The target was human Toll-like receptor 5 (TLR5), the innate immune receptor for bacterial flagellin.

The target segment: YKYDAYLCFSSKDFTWVQNALLKHLDTQYSDQNRFNLCFEERDFVPGENRIANIQDAIWNSRKIVCLVSRHFLRDGWCLEAFSYAQGRCLSDLNSALIMVVVGSLSQYQLMKHQSIRGFVQKQQYLRWPEDLQDVGWFLHKLSQQI

The binding site combined helices and loops. One side included Asp13, Trp16, Asn19 and Ala20, along with Arg70 and His71. The rest came mainly from Val102 to Ser104 and from Trp128 to Gln133, a stretch in which the acidic Glu130 and Asp131 lay beside the hydrophobic Leu132.

The binder was a nanobody, and it started as: EVQLVESGGGLVQPGGSLRLSCAASGFTFSSYAMGWFRQAPGQEREFVALISWSGGSTYYSDSAKGRFTISRDNAKNTVYLQMNSLKPEDTGVYFCAATEYIYDSSGTYDYWGQGTQVTVSS

In silico complex, binder last:
Amino acid sequence: YKYDAYLCFSSKDFTWVQNALLKHLDTQYSDQNRFNLCFEERDFVPGENRIANIQDAIWNSRKIVCLVSRHFLRDGWCLEAFSYAQGRCLSDLNSALIMVVVGSLSQYQLMKHQSIRGFVQKQQYLRWPEDLQDVGWFLHKLSQQI
Amino acid sequence: EVQLVESGGGLVQPGGSLRLSCAASGFTFSSYAMGWFRQAPGQEREFVALISWSGGSTYYSDSAKGRFTISRDNAKNTVYLQMNSLKPEDTGVYFCAATEYIYDSSGTYDYWGQGTQVTVSS
């Protein structure tokens, strides 16, 4: 695989993703970090077909991490990427799709969205912690799953 | 338009108490974590306290622990800072701030208030 993981998130969440995840996980942000990550703002070719870029990122990445926020759920491209990544996971013996719920989204609110409903019903997701003291533990847990 | 409006600052003697309030509007308050910061003249803005969107988790700077209490009322869209046992070094402008997601205490906040002056002097 070209990448350890593709990070799929709404562009409205980019500042949080950069500070919370990329600075701690991505090797291009620090040589002390563990993973070669892919994300749209850095790694997509401007002017190329966006669905083709998403599909290439998914197939060239060992894992797909979807950062499911309220902004993610309002973004048709993010939901399309989630659905496409599920199709890849069904063709593989191992699950490659990691769902991370971010923000004050309840299970009831998540269940309203058909694209993610299967993962929500099975409790097959991580939740970004509400407690600041748990952020380090979460980053460790996420790193273990990647 | 997002607004964070602090109030409750003033002049108080050492050992005294103040309660700061921050009224929020223009966003879904119950989805945001809220923080208090302070800035003394000639110094950088420093973290004081943070409360999660539900109010279930709080975090304090070393200088605030045991003396300050952050709380929130999501029905009133208001966050509070109860400051007890005040010291001259607590003097500064206190700012309310809001962020959707917590990742560290010094992190970038989406919205900031204009601040309220707290002066602790004998």

All three of its binding loops, CDR1, CDR2 and CDR3, touched the site. Residues are numbered sequentially along each chain, without an antibody numbering scheme. Every structure and outcome here came from computation, and none was verified by experiment. Each trial applied one or more swaps to the incumbent, the best design up to that point.

Trial 1 changed the binder's serine 31 to aspartate, tyrosine 59 to aspartate and glutamate 100 to tyrosine, one swap in each loop. Ser31 had hydrogen-bonded to target Ser104, and Tyr59 had rested on target Leu132 and Gln133. Glu100 had formed a salt bridge with target Arg70 and a hydrogen bond with His71, while lying near the like-charged Asp13.

The combination came out behind in the prediction. Asp31 gained a salt bridge to Arg70, and Tyr100 lay against target Arg70, Val102 and Gly103, but the original salt bridge was gone and Asp59 kept only Leu132. The losses may have outweighed the gains, though no single swap could be blamed.

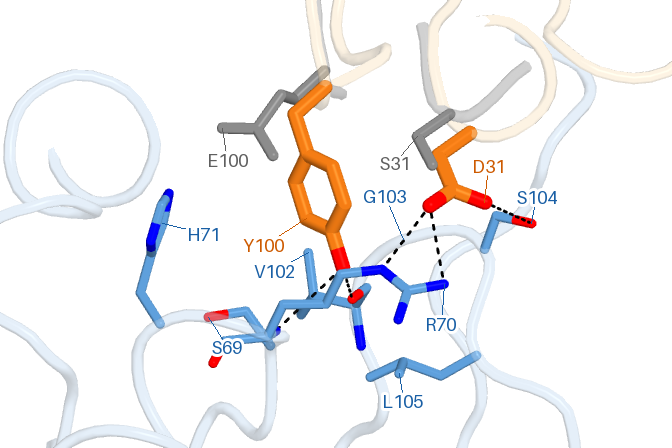
Glutamate 100 to tyrosine and serine 31 to aspartate, with old side chains in gray, new ones in orange and target residues, including Arg70, Val102 and Ser104, in blue. Each close-up shows one of several predicted models, with close polar atoms joined by dashes; only those that persist from model to model count as bonds in the text.

Trial 2 changed threonine 58 to tyrosine in CDR2, where the threonine had made no lasting contact with TLR5. The swap was predicted to be harmless but no improvement, and the incumbent stayed. Tyr58 found no partner either, which probably explained the indifference, although its neighbour Tyr59 slipped off target Gln133.

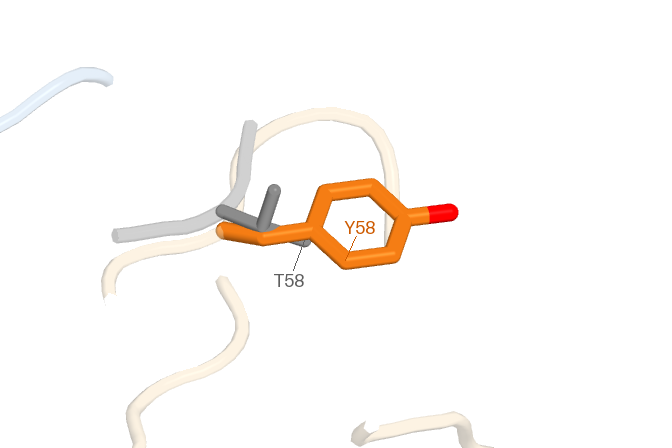
Threonine 58 to tyrosine, with no target residue near enough to be shown.

Trial 3 combined serine 31 to aspartate and tyrosine 59 to aspartate with tyrosine 103 to tryptophan in CDR3. On the target, Ser31 had touched Ser104, Tyr59 had touched Leu132 and Gln133, and Tyr103 had covered the helical Trp16, Asn19 and Ala20.

The predicted effect was negative. Asp31 again paired with Arg70 and Asp59 kept only Leu132, while Trp103 left the helix and merely grazed Leu132. The larger ring may not have fitted, but the aspartate at 59, shared with trial 1, was also a suspect.

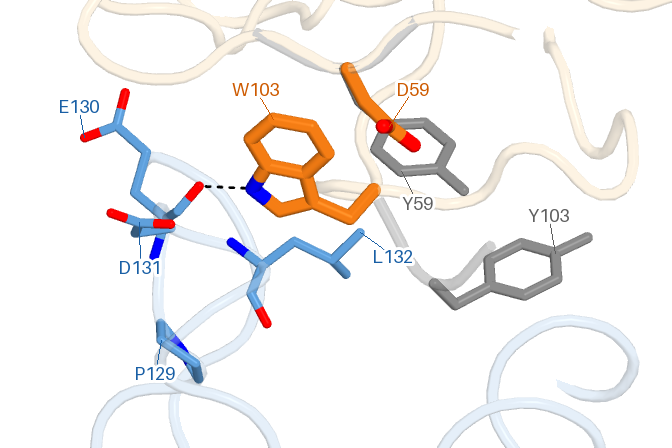
Tyrosine 103 to tryptophan and tyrosine 59 to aspartate near target Pro129 to Leu132, with the old binder overlaid on the new pose.

Trial 4 changed tryptophan 53 to lysine in CDR2, and isoleucine 102 to phenylalanine and serine 105 to methionine in CDR3. Trp53 had lain against target Ser104 and Glu130. Ile102 had made a backbone hydrogen bond to target Trp128 and contacted Leu132, which Ser105 only brushed.

These swaps were predicted to be severely damaging. The binder could no longer be placed reliably on TLR5, so no new contacts could be read. Losing an aromatic ring and crowding Leu132 were both possible causes.

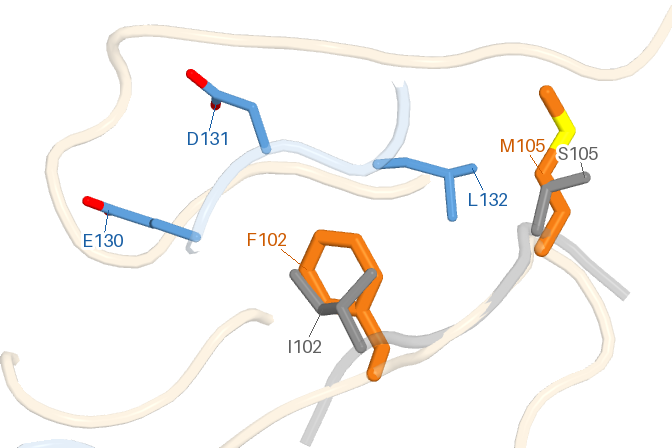
Isoleucine 102 to phenylalanine and serine 105 to methionine, with target Glu130, Asp131 and Leu132.

Trial 5 changed serine 31 to aspartate, serine 57 to threonine and threonine 99 to valine. Ser31 had bonded to target Ser104, Ser57 in CDR2 had touched target Asp131, and Thr99 in CDR3 had lacked a stable partner.

The design came out slightly ahead in the prediction and became the incumbent. Asp31 kept the hydrogen bond and added a salt bridge and close packing with Arg70, while contacts at 57 and 99 were unchanged. A carboxylate beside a positive arginine was the likeliest source of the gain, although the trial did not isolate it.

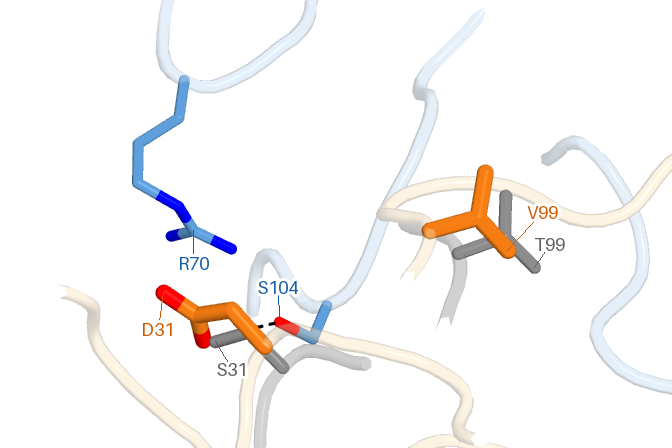
Serine 31 to aspartate and threonine 99 to valine, with target Arg70 and Ser104.

Trial 6 changed aspartate 31 to glutamine and tyrosine 101 to histidine. Asp31 had held target Arg70 and Ser104. Tyr101, in CDR3, had hydrogen-bonded to target Asp13 and nestled among Asp13, Trp16, Val102 and Gly103.

The pair was expected to reduce affinity. Neutral Gln31 still hydrogen-bonded to Arg70 but lost the salt bridge and the bond to Ser104, and His101 reached only Trp16 and Val102. Either the missing charge or the smaller ring without a hydroxyl could have been responsible.

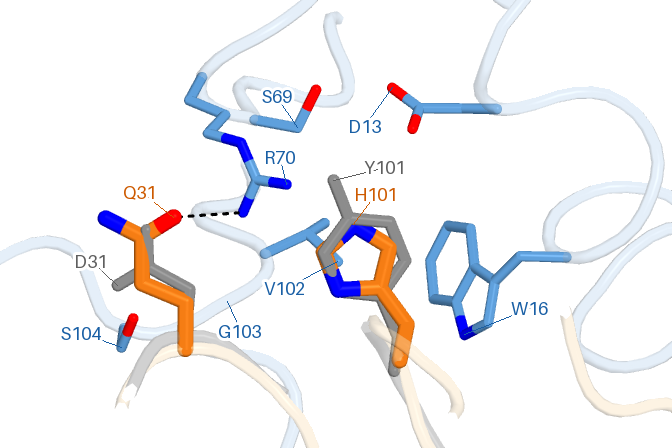
Tyrosine 101 to histidine and aspartate 31 to glutamine, with target residues including Asp13, Trp16, Arg70 and Ser104.

Trial 7 changed tryptophan 53 to tyrosine, replacing the ring that leaned on target Ser104 and Glu130. The predicted effect was neutral, and the swap was not kept. Tyr53 touched the same residues, suggesting that a smaller aromatic ring could do the same job.

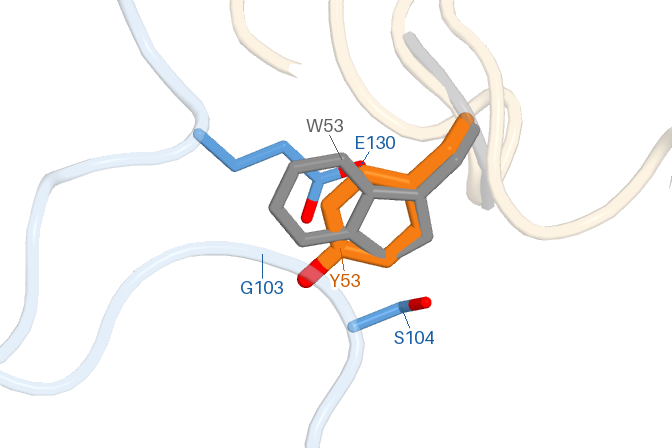
Tryptophan 53 to tyrosine beside target Gly103, Ser104 and Glu130.

Trial 8 returned threonine 57 to serine, at the position that touched target Asp131. This was predicted to be slightly helpful and was carried forward. Ser57 touched Asp131 too, so the contacts offered no explanation. The result did suggest that the gain in trial 5 had come from Asp31, Val99 or both.

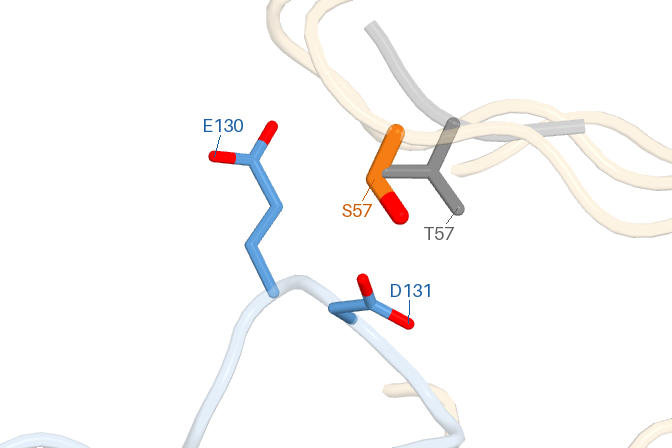
Threonine 57 to serine beside target Glu130 and Asp131.

Trial 9 paired tryptophan 53 to tyrosine with serine 105 to alanine. In this incumbent, Trp53 had covered target Gly103, Ser104 and Glu130, and Ser105 had only skimmed target Leu132.

The pair was predicted to be advantageous, and both swaps entered the incumbent. The new residues made the same contacts as the old, leaving the cause unclear. Since tyrosine alone had made no difference earlier, the alanine seemed the more likely contributor.

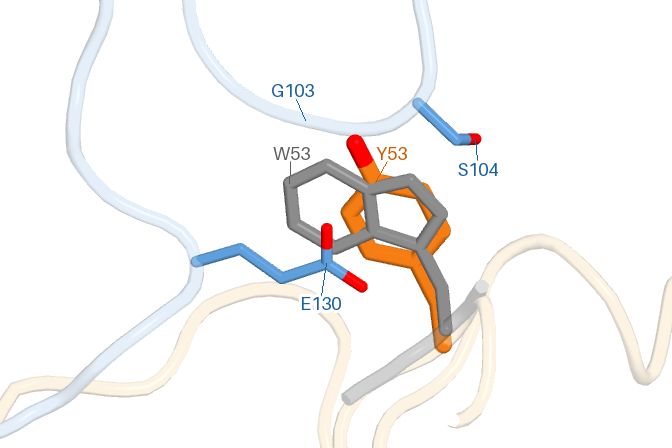
Tryptophan 53 to tyrosine, shown with target Gly103, Ser104 and Glu130.

Trial 10 changed glutamate 100 to glutamine, removing a charge while keeping nearly the same shape. Glu100 had paired with target Arg70 and bonded to His71, but had also sat close to the negative Asp13.

The swap was predicted to be harmful. Gln100 kept the bond to His71 and lost the salt bridge. Elsewhere, binder Asp31 stopped packing against Arg70, and binder Thr108 left target Thr15. Attraction to the arginine apparently mattered more than repulsion from Asp13.

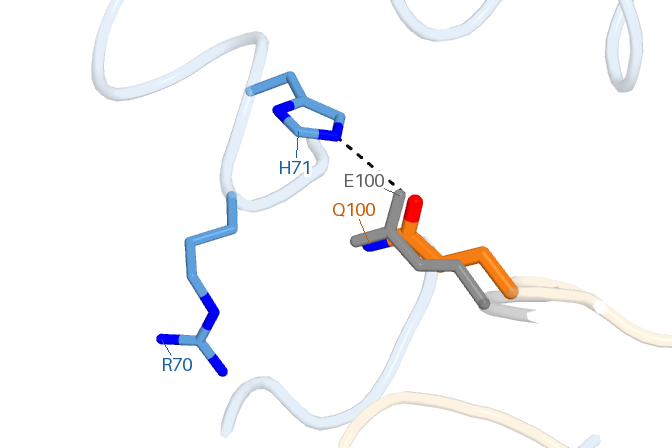
Glutamate 100 to glutamine beside target Arg70 and His71.

Trial 11 returned tyrosine 53 to tryptophan, where the tyrosine had contacted target Gly103, Ser104 and Glu130. The swap was predicted to be tolerated, with no real change, so Tyr53 stayed. Trp53 still met Ser104 and Glu130. With the two rings again interchangeable, the gain in trial 9 most likely belonged to Ala105, perhaps through an effect on loop shape.

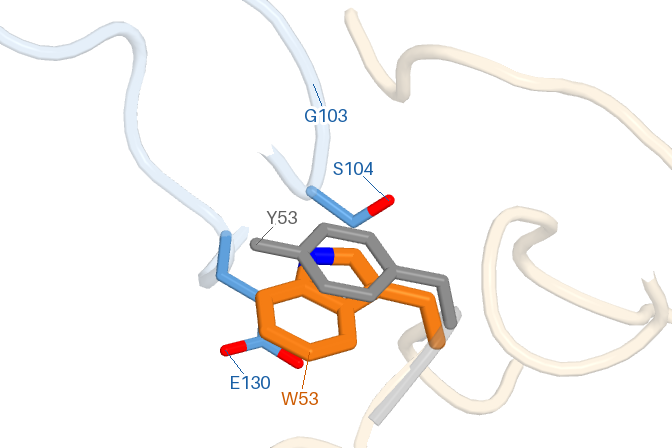
Tyrosine 53 to tryptophan beside target Gly103, Ser104 and Glu130.

Trial 12 changed alanine 33 to tyrosine in CDR1, where the small alanine had made no persistent contact with the target. The swap was expected to enhance affinity, and the design became the incumbent.

Tyr33 lay against target Glu130 and hydrogen-bonded to its backbone. Binder Tyr53 gained a backbone hydrogen bond to Glu130, and binder Tyr59 gained bonds to target Asp131 and the backbone of Leu132. In exchange, Glu100 lost its bond to target His71, and Tyr103 its bond to target Asn19. The long ring probably filled unused space and helped CDR2 settle against this stretch of TLR5.

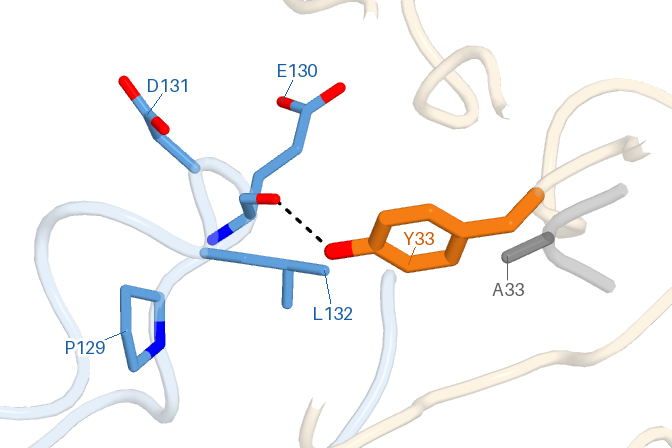
Alanine 33 to tyrosine beside target Pro129, Glu130, Asp131 and Leu132.

Trial 13 changed tyrosine 53 to lysine, glutamate 100 to leucine and isoleucine 102 to methionine. On the target, Tyr53 had engaged Ser104 and Glu130, Glu100 had paired with Arg70, and Ile102 had held Trp128 and Leu132.

The design came out far behind in the prediction. Met102 preserved the isoleucine's contacts, but Leu100 had no stable partner and Lys53 only hydrogen-bonded to Ser104. Binder Ser52 also lost Glu130, and Asp31 its bond to Ser104. New contacts from binder Leu50 and Thr108 did not compensate. Removing both the ring at 53 and the charge at 100 was the probable cause, though their shares could not be separated.

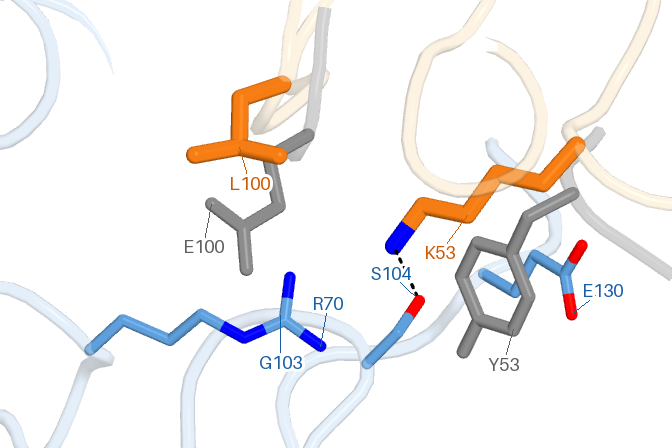
Tyrosine 53 to lysine and glutamate 100 to leucine, with target Arg70, Gly103, Ser104 and Glu130.

Trial 14 changed serine 54 to arginine in CDR2. The serine had hydrogen-bonded to target Glu130 through both its backbone and its hydroxyl.

The predicted effect was negative, and the incumbent stood. Arg54 kept the backbone bond and traded the hydroxyl's bond for packing and a salt bridge with Glu130, so the contacts alone did not account for the loss. A long, flexible, charged side chain may have cost more to immobilize and strip of water than the salt bridge repaid.

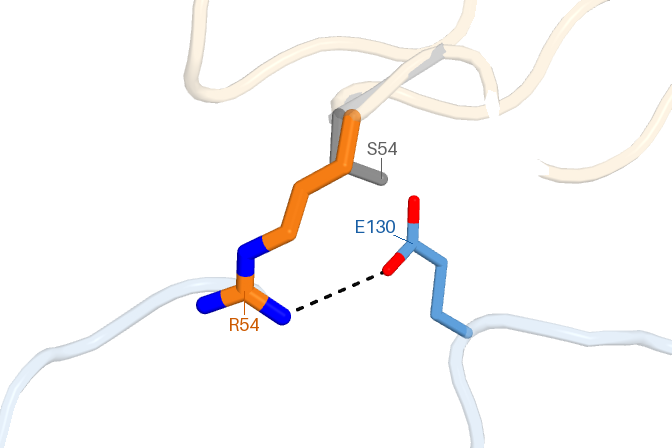
Serine 54 to arginine beside target Glu130.

The best design overall was the one from trial 12, which differed from the start by Asp31, Tyr33, Tyr53, Val99 and Ala105. It came out far ahead of the starting nanobody in the prediction, with a confidently modelled interface.

Its sequence was: EVQLVESGGGLVQPGGSLRLSCAASGFTFSDYYMGWFRQAPGQEREFVALISYSGGSTYYSDSAKGRFTISRDNAKNTVYLQMNSLKPEDTGVYFCAAVEYIYDASGTYDYWGQGTQVTVSS

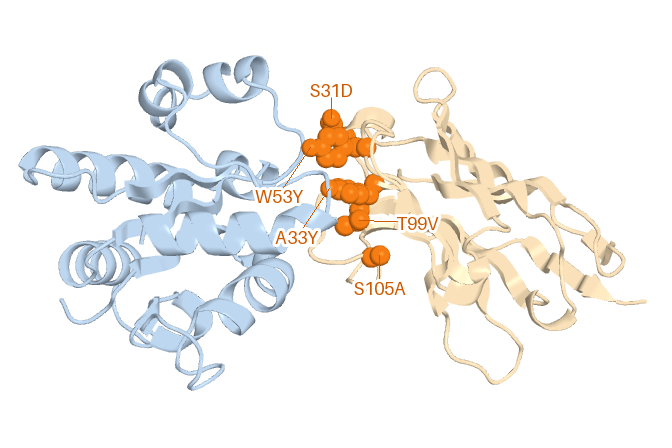
The whole final complex, with TLR5 in pale blue, the nanobody in pale orange and the side chains that differ from the start as orange spheres.

Taken together, the predictions favored a binder that met target Arg70 with acidic side chains, clearly at position 100 and probably at 31. Around target Glu130 they favored neutral hydrogen bonding and aromatic packing: tyrosine at 33, tyrosine or tryptophan at 53, and a small serine at 54 beside the unchanged Ser52. Serine was slightly preferred at 57, and alanine apparently at 105. Binder Tyr59, Tyr101, Ile102 and Tyr103 carried the rest of the modelled interface and seemed worth keeping, though each was only ever replaced alongside other swaps.

The predictions argued against neutralizing position 100 and, less certainly, against giving up the tyrosines at 59, 101 and 103. They also argued against answering Glu130 with a positive charge, since every design with lysine at 53 or arginine at 54 fell behind.